The target was a DUF6504 domain-containing protein from a Bacillota bacterium, possibly a single domain of it.

Target sequence: MVEKIDEPVDVMAAFFGGRLVPRLFKWHGRRYAVKEVTSMWTDLEGQFRRYFYAVTTDAPNLYELVFSTKDLRWLLIKIYFD

The binder was a 126-residue nanobody, numbered sequentially along its chain rather than by an antibody scheme.

Starting sequence: EVQLQASGGGLVQAGGSLRLSCAASGRTARIVTLAWFRQAPGKEREFVTAIDFIRETTSYTDSVKGRFTISRDNAKNTVYLEMNSLKPEDTAVYYCATVTNSLNLNIYNEGDYDYWGQGTQVTVSS

Here is the predicted structure of the unmutated complex.
């Protein structure tokens, strides 16, 4: 199952090896430590690149995050569940 | 932690159609890619098609383009392979396989897939 969220989130991210990698996100007062990035891709919104990440946490779900270079903000856009 | 069950094989005349199913169970939320491979008698197992669950993209080997369609029913945790205009050279055991991390995935390489279903036999008579 997939649920569309499209909500702002606070993200702690790092640059390693020339790549932006999310490490932790906060959503609805709860902190989620990123265990694994399992997919990454980009697209363009006008002239501004967006960076997409599918991530796992301790929860059994998969979380889809996006970083926009237009406004330098993160969204949680989808959650995948059993 | 993912179990796959492939089904829908059978005997069909050349030019006919079949639909294969791959039902997933267990920890299915983290599946990122599902592929079909096939193995004809006396040949190595080869890539047929794949679907990326996250990017929602599909890939096909050249010999099946325009004849085969891979699709997903999210509600049933099932992936389908619609096979049309079947030829005797499509005769093979068909396997579905998945992976939960696609960052270093070569979709064509069977060794990169972590979970495999039992095969289902497709036989196309002339």
């Amino acid at each position: 199952m997939v649920e569309k969220i499209d909500e702002p989130v606070d993200v702690m991210a790092a640059f390693f090896g020339g790549r932006l990698v999310p490490r932790l996100f906060k959503w609805h007062g709860r902190r989620y430590a990123v265990k694994e990035v399992t997919s990454m891709w980009t697209d363009l919104e006008g002239q501004f690149r967006r960076y997409f990440y599918a991530v796992t946490t301790d929860a059994p779900n998969l979380y889809e995050l996006v970083f926009s270079t237009k406004d330098l903000r993160w969204l949680l856009i989808k959650i995948y569940f059993d | 932690e993912v179990q796959l069950q492939a089904s829908g094989g059978g005997l069909v005349q050349a030019g006919g159609s079949l639909r294969l199913s791959c039902a997933a169970s267990g920890r299915t939320a983290r599946i990122v890619t599902l592929a079909w491979f096939r193995q004809a008698p006396g040949k190595e197992r080869e890539f047929v098609t794949a679907i990326d669950f996250i990017r929602e993209t599909t890939s096909y080997t050249d010999s099946v383009k325009g004849r085969f369609t891979i699709s997903r029913d999210n509600a049933k945790n099932t992936v389908y392979l619609e096979m049309n205009s079947l030829k005797p050279e499509d005769t093979a055991v068909y396997y579905c396989a998945t992976v939960t991390n696609s960052l270093n995935l070569n979709i064509y390489n069977e060794g990169d897939y972590d979970y495999w279903g039992q095969g289902t036999q497709v036989t196309v008579s002339s």

The target's site lay mostly on strands, including Val37 to Trp41, Leu62 and Tyr80, with loops contributing Pro60 and the terminal Asp82. The binder's CDR1 sat against Pro60, Phe81 and Asp82, CDR2 reached Trp41, Tyr80 and Lys78, and CDR3 ran alongside Thr38.

All structures and binding effects described here were computed, and none was measured. Each variant was built on and compared with the reference, the best design up to that point. Substitutions always refer to the binder.

## Variant 1: Thr100Asn

Thr100Asn in CDR3 increased predicted affinity. Both side chains only grazed target Thr38, so direct contact did not explain the gain. Elsewhere, binder Arg30 added a hydrogen bond to the target's Asn61 backbone, possibly through a small shift in pose. This variant became the reference.

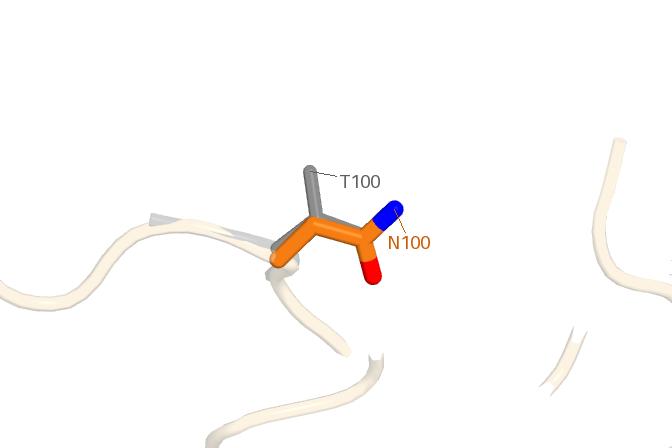
Thr100Asn, with no target residue near enough to draw; close-ups show old side chains in gray, new ones in orange and target residues in blue. The close-ups each come from a single predicted structure, whose polar contacts are dashed; only those that persist from model to model count as bonds in the text.

## Variant 2: Thr28Tyr and Ile54Val

Combining Thr28Tyr in CDR1 with Ile54Val in CDR2 sharply decreased predicted affinity. Thr28 had hydrogen-bonded to target Asp82 through backbone and side chain, while Ile54 had rested against target Trp41, Leu62 and Tyr80. The variant could not be placed reliably, leaving its contacts unknown and neither substitution singled out.

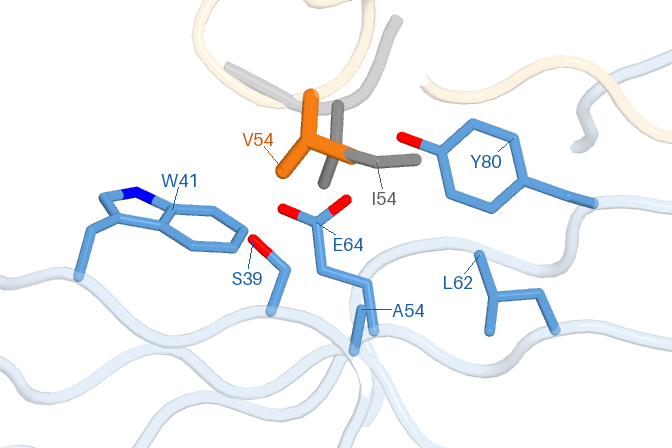
Ile54Val overlaid on the reference pose, near target Trp41, Leu62 and Tyr80.

## Variant 3: Glu56Phe and Asn100Leu

Glu56Phe in CDR2 and Asn100Leu in CDR3 together caused a large decrease in predicted affinity. Glu56 had formed a salt bridge with target Lys78, which phenylalanine cannot make, whereas Asn100 had hardly met the target. Losing the charge pair was a plausible cause, but the changes were coupled and the pose uncertain.

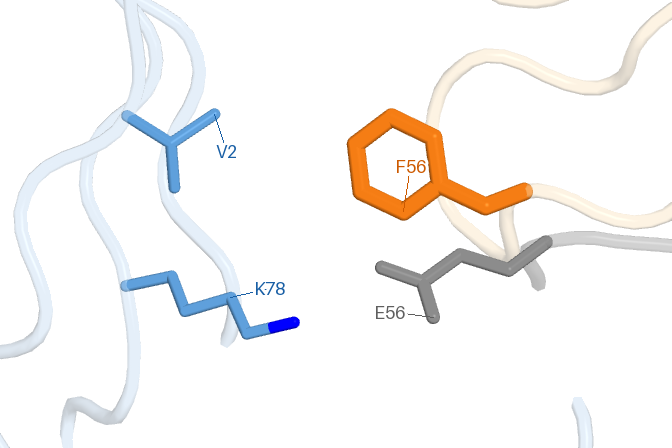
Glu56Phe with target Val2 and Lys78.

## Variant 4: Arg30Trp and Asn101Tyr

With Arg30Trp in CDR1 and Asn101Tyr in CDR3, predicted affinity fell steeply. Arg30 had lain against target Thr56 and Pro60 and hydrogen-bonded to the backbone of Thr57, Ala59 and Asn61. Asn101 had bonded to target Glu36 and touched Thr38. Large rings may have fitted these polar surroundings poorly, though no dependable pose emerged.

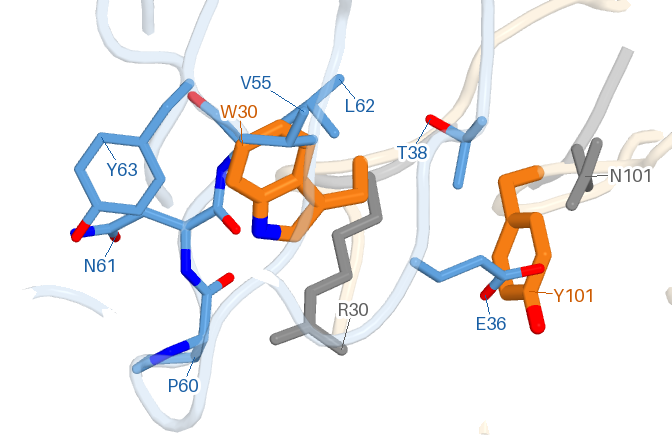
Arg30Trp and Asn101Tyr overlaid on the reference pose, near target Glu36, Thr38, Pro60 and Asn61.

## Variant 5: Arg30His and Gly111Ser

Predicted affinity increased with Arg30His in CDR1 and Gly111Ser in CDR3. His30 kept arginine's contacts with target Thr56 and the Asn61 backbone, and bonded to the backbone of Pro60 instead of Thr57 and Ala59. A compact hydrogen-bonding ring may suit this loop's exposed backbone.

Nearby, binder Ala29 gained packing against target Asp82, while Thr28 kept only its backbone bond to that residue. Position 111 had no persistent target contact before or after, but an indirect contribution could not be excluded. Both substitutions entered the reference.

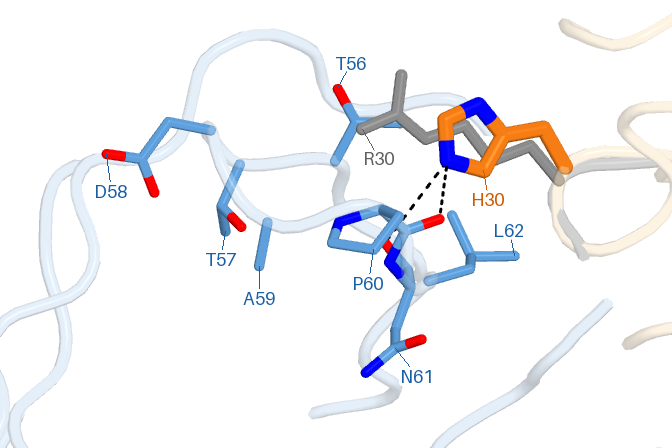
Arg30His beside the target segment from Thr56 to Leu62.

## Variant 6: Gly26Asp and Ser102Leu

Gly26Asp in CDR1, paired with Ser102Leu in CDR3, greatly decreased predicted affinity. Gly26 had just brushed target Asp82, so aspartate could have introduced repulsion. Ser102 had hydrogen-bonded to target Ser39 and the Thr38 backbone, and leucine has no hydroxyl for such side-chain bonds. With the pose unresolved, either explanation remained possible.

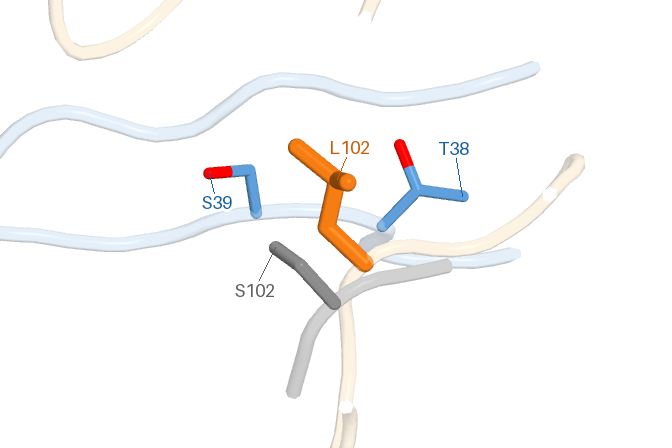
Ser102Leu overlaid on the reference pose, beside target Thr38 and Ser39.

## Variant 7: Thr28Val and Ile54Phe

The pair Thr28Val and Ile54Phe lowered predicted affinity substantially. Thr28's remaining bond to target Asp82 used its backbone, which valine could in principle preserve. Phenylalanine may have crowded the space Ile54 occupied among target Trp41, Leu62 and Tyr80, but there was no trustworthy pose to confirm this.

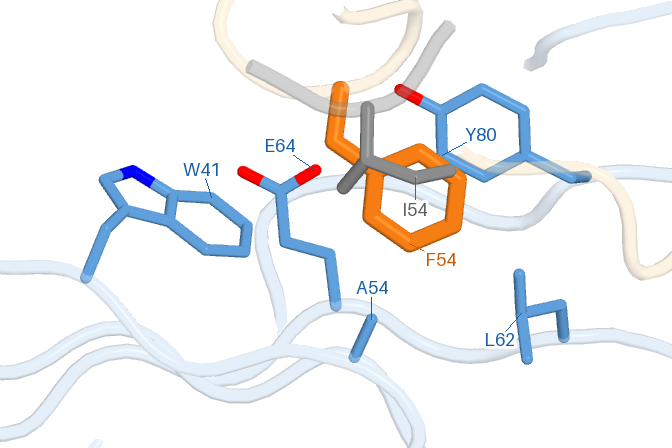
Ile54Phe among target Trp41, Ala54, Leu62, Glu64 and Tyr80.

## Variant 8: Ile54Met and Ser102Ile

A large decrease in predicted affinity followed Ile54Met and Ser102Ile. Met54 kept isoleucine's packing partners. Ile102 retained the backbone-to-backbone bond with target Thr38, but lost serine's side-chain bonds to Thr38 and Ser39 and merely leaned on Ser39.

New bonds from binder Arg55 and Asn101 to the target backbone, at Met40 and Val37 respectively, did not compensate. The missing hydroxyl was the likelier cause, although it was not isolated.

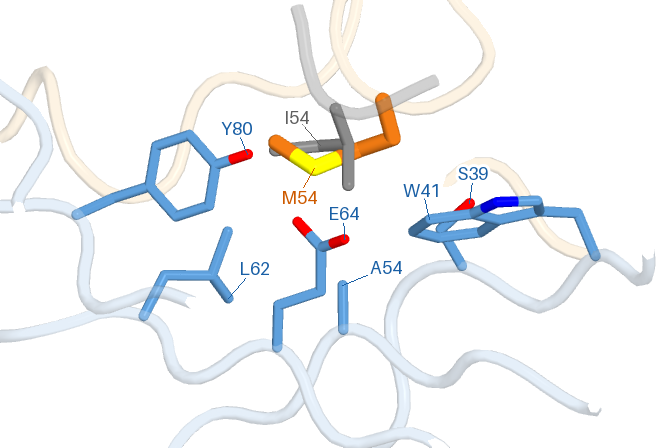
Ile54Met near target Trp41, Leu62 and Tyr80.

## Variant 9: Gly26Asp and Ala29Val

Within CDR1, Gly26Asp and Ala29Val together decreased predicted affinity by a wide margin. Ala29 had nestled against target Phe81 and Asp82, its backbone bonded to the latter. Branching there, or a negative charge at position 26 near Asp82, could have disturbed the fit. The variant's placement was too uncertain to tell.

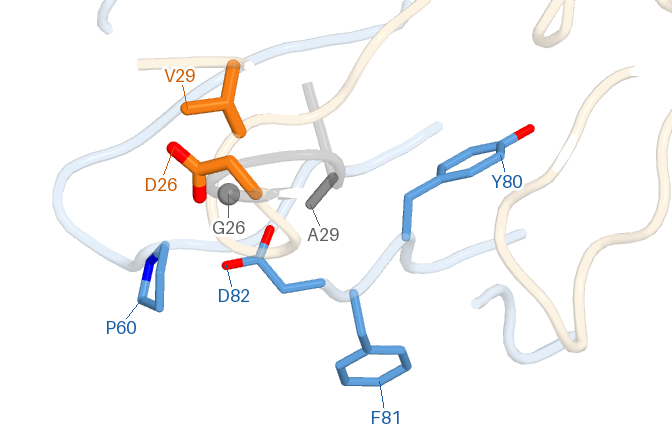
Ala29Val and Gly26Asp overlaid on the reference pose, near target Pro60, Phe81 and Asp82.

## Variant 10: Arg55Leu

On its own, Arg55Leu in CDR2 strongly decreased predicted affinity. Arg55 had lain against target Trp41, and the leucine variant had no reliable pose. Arginine's long chain and flat, charged tip can interact favorably with an indole ring, so hydrophobic character alone was apparently insufficient.

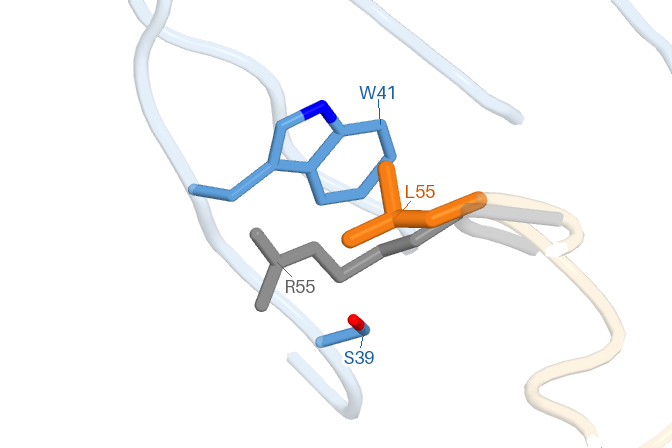
Arg55Leu overlaid on the reference pose, beside target Ser39 and Trp41.

## Variant 11: Ala29Trp

Predicted affinity dropped sharply with Ala29Trp. Tryptophan kept alanine's contacts with target Phe81 and Asp82, added packing against Pro60 and Asn61, and bonded to the Pro60 backbone. Binder Thr28 and Asn101 also gained hydrogen bonds.

However, binder His30 lost its packing against target Thr56 and its own bond to Pro60. The large ring seemed to have displaced its neighbor, showing how added contacts can come at the expense of existing ones.

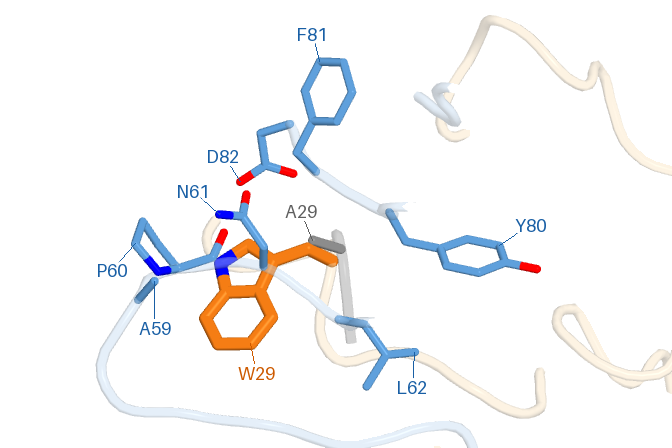
Ala29Trp near target Pro60, Asn61, Phe81 and Asp82.

## Variant 12: Arg55Tyr

Arg55Tyr produced a large decrease in predicted affinity. Tyrosine might have stacked on target Trp41 in arginine's place, but no convincing pose was found. Taken with the leucine variant, this suggested that the position needed arginine's reach, charge or hydrogen-bonding ability.

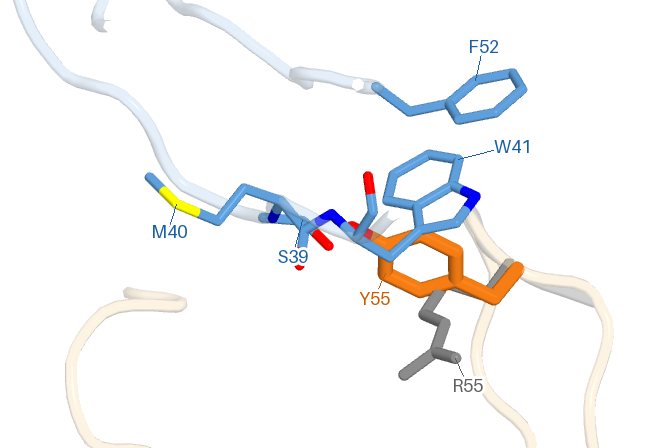
Arg55Tyr overlaid on the reference pose, near target Ser39, Met40, Trp41 and Phe52.

## Variant 13: Ile54Val and Asn101Lys

Ile54Val together with Asn101Lys increased predicted affinity. The smaller Val54 stayed against target Trp41 and Tyr80 and exchanged Leu62 for the target's Ala54. Lys101 still touched target Thr38 but lacked asparagine's bond to Glu36.

CDR3 also resettled. Binder Leu103 traded packing against target Val37 and Thr38 for a backbone-to-backbone bond with Thr38, while Ser102 lost its side-chain bond to that backbone. Closer strand-like pairing may have helped, but neither substitution could be credited alone. Both were carried forward, and valine's presence here cast more suspicion on Thr28Tyr in variant 2.

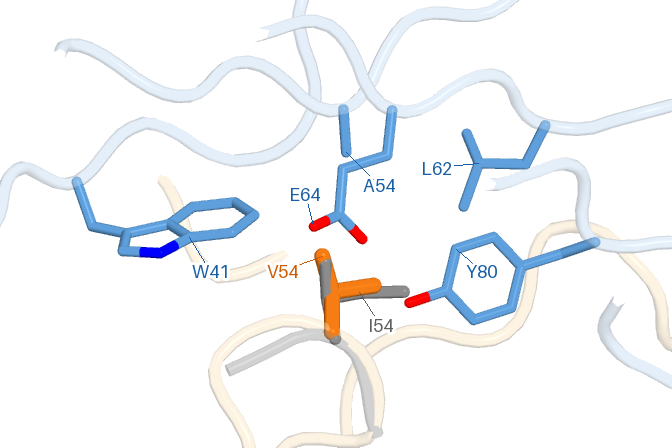
Ile54Val among target Trp41, Ala54, Leu62, Glu64 and Tyr80.

## Variant 14: Ala29Tyr and Val54Thr

Ala29Tyr and Val54Thr jointly brought a steep decrease in predicted affinity. Tyrosine added bulk where alanine had fitted against target Phe81 and Asp82. Threonine kept valine's shape but put a hydroxyl where it had packed against target Trp41, Ala54 and Tyr80. Either could have hurt, and the new contacts could not be established.

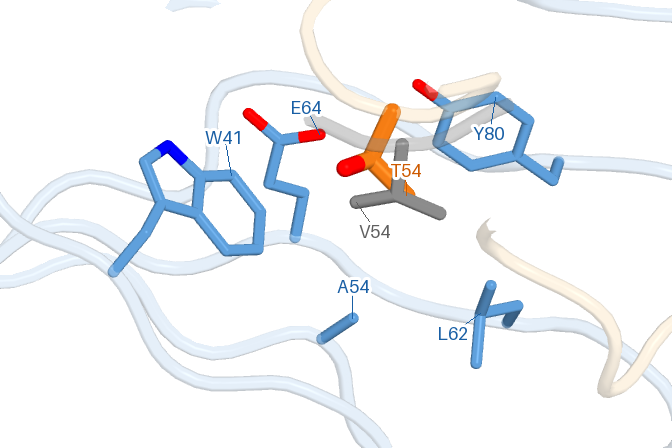
Val54Thr near target Trp41, Ala54 and Tyr80.

## Variant 15: Gly26Ser and Thr28Asp

Predicted affinity was much lower with Gly26Ser and Thr28Asp. Gly26 had skimmed target Asp82, and the Thr28 backbone had bonded to it. Asp28 may have repelled that acidic residue, or the loop may have needed glycine's flexibility. An uncertain pose left the question open.

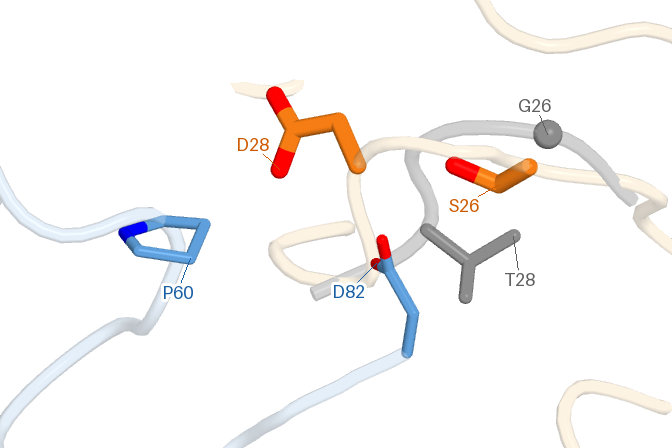
Thr28Asp and Gly26Ser overlaid on the reference pose, near target Pro60 and Asp82.

## Variant 16: Gly26Gln and Ser102Tyr

Introducing Gly26Gln and Ser102Tyr greatly decreased predicted affinity. Gly26 again gave way to a larger residue near target Asp82. Tyrosine has a hydroxyl, but probably holds it too far out to reproduce Ser102's bond to target Ser39. The complex could not be modelled dependably, and the two effects were inseparable.

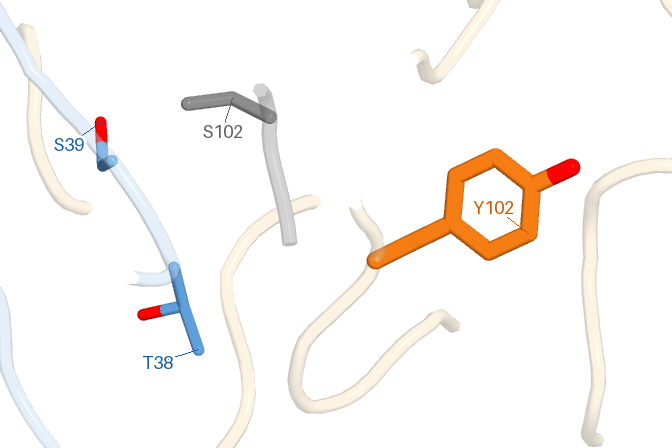
Ser102Tyr overlaid on the reference pose, beside target Thr38 and Ser39.

## Variant 17: Ser102Gly

Ser102Gly alone decreased predicted affinity by a large amount. The backbone pairing with target Thr38 survived, but the bond to Ser39 disappeared. A new salt bridge from binder Lys101 to target Glu36, and packing of binder Leu103 against Ser39, did not offset the change. Since glycine adds no bulk, this pointed to serine's hydroxyl, though a looser loop may also have contributed.

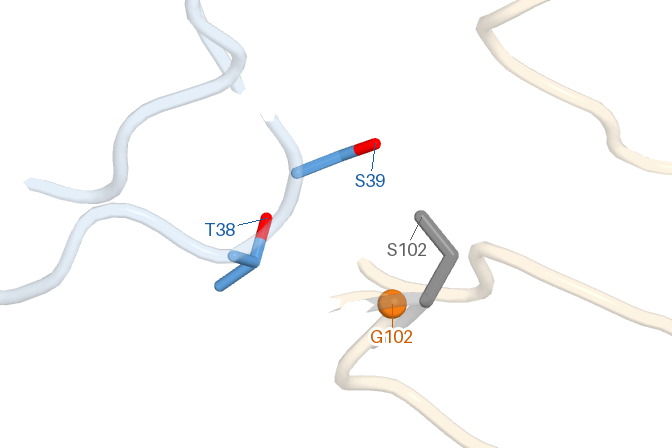
Ser102Gly beside target Thr38 and Ser39.

## Variant 18: Ala29Leu and Val54Ile

With Ala29Leu and Val54Ile, predicted affinity fell heavily. No reliable pose showed what became of Ala29's contacts with target Phe81 and Asp82, or Val54's with Trp41, Ala54 and Tyr80. Isoleucine had been accommodated in earlier references, so crowding by Leu29 was the likelier cause.

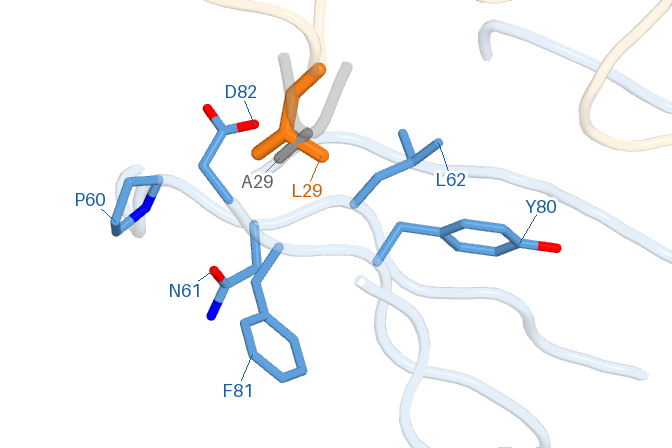
Ala29Leu near target Pro60, Asn61, Phe81 and Asp82.

## The resulting design

Variant 13 was the best overall, carrying Arg30His, Ile54Val, Thr100Asn, Asn101Lys and Gly111Ser. Its predicted affinity was far above that of the starting design, and its interface was modelled with confidence.

Final sequence: EVQLQASGGGLVQAGGSLRLSCAASGRTAHIVTLAWFRQAPGKEREFVTAIDFVRETTSYTDSVKGRFTISRDNAKNTVYLEMNSLKPEDTAVYYCATVNKSLNLNIYNESDYDYWGQGTQVTVSS

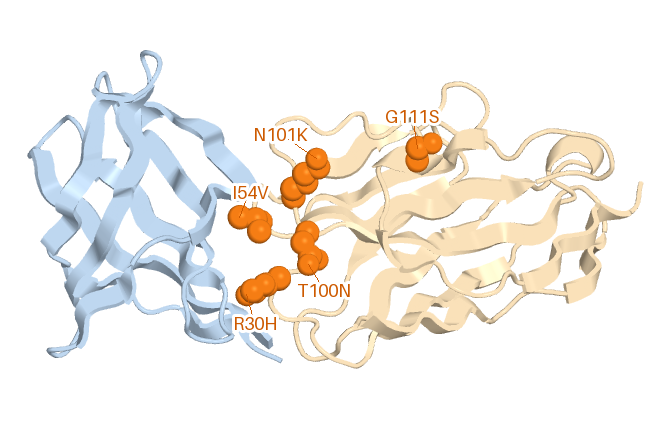
The final complex, with the target in pale blue, the binder in pale orange and side chains that differ from the start as orange spheres.

## What the predictions favored

In CDR3, the predictions favored backbone pairing of Ser102 and Leu103 with target Thr38, a small hydroxyl side chain at 102 for target Ser39, and leucine against target Met40. Asparagine was preferred to threonine at 100, for reasons the contacts did not reveal. Lys101 and Ser111 were supported only in combination with other changes.

In CDR2, they favored a modest aliphatic residue at 54 against target Trp41 and Tyr80, and arginine at 55 against Trp41. Glu56 supplied a negative charge for target Lys78, though it was never changed alone.

In CDR1, they favored Thr28 and a small Ala29, with their backbones bonded to target Asp82, and a hydrogen-bonding residue such as histidine at 30 for the target's Pro60 and Asn61 backbone.

The clearest things to avoid were bulk at 29, a neutral hydrophobic or aromatic replacement for Arg55, and loss of serine at 102. Paired substitutions also suggested caution about replacing Gly26, adding acidic residues near target Asp82, or placing aromatic or polar side chains at 54.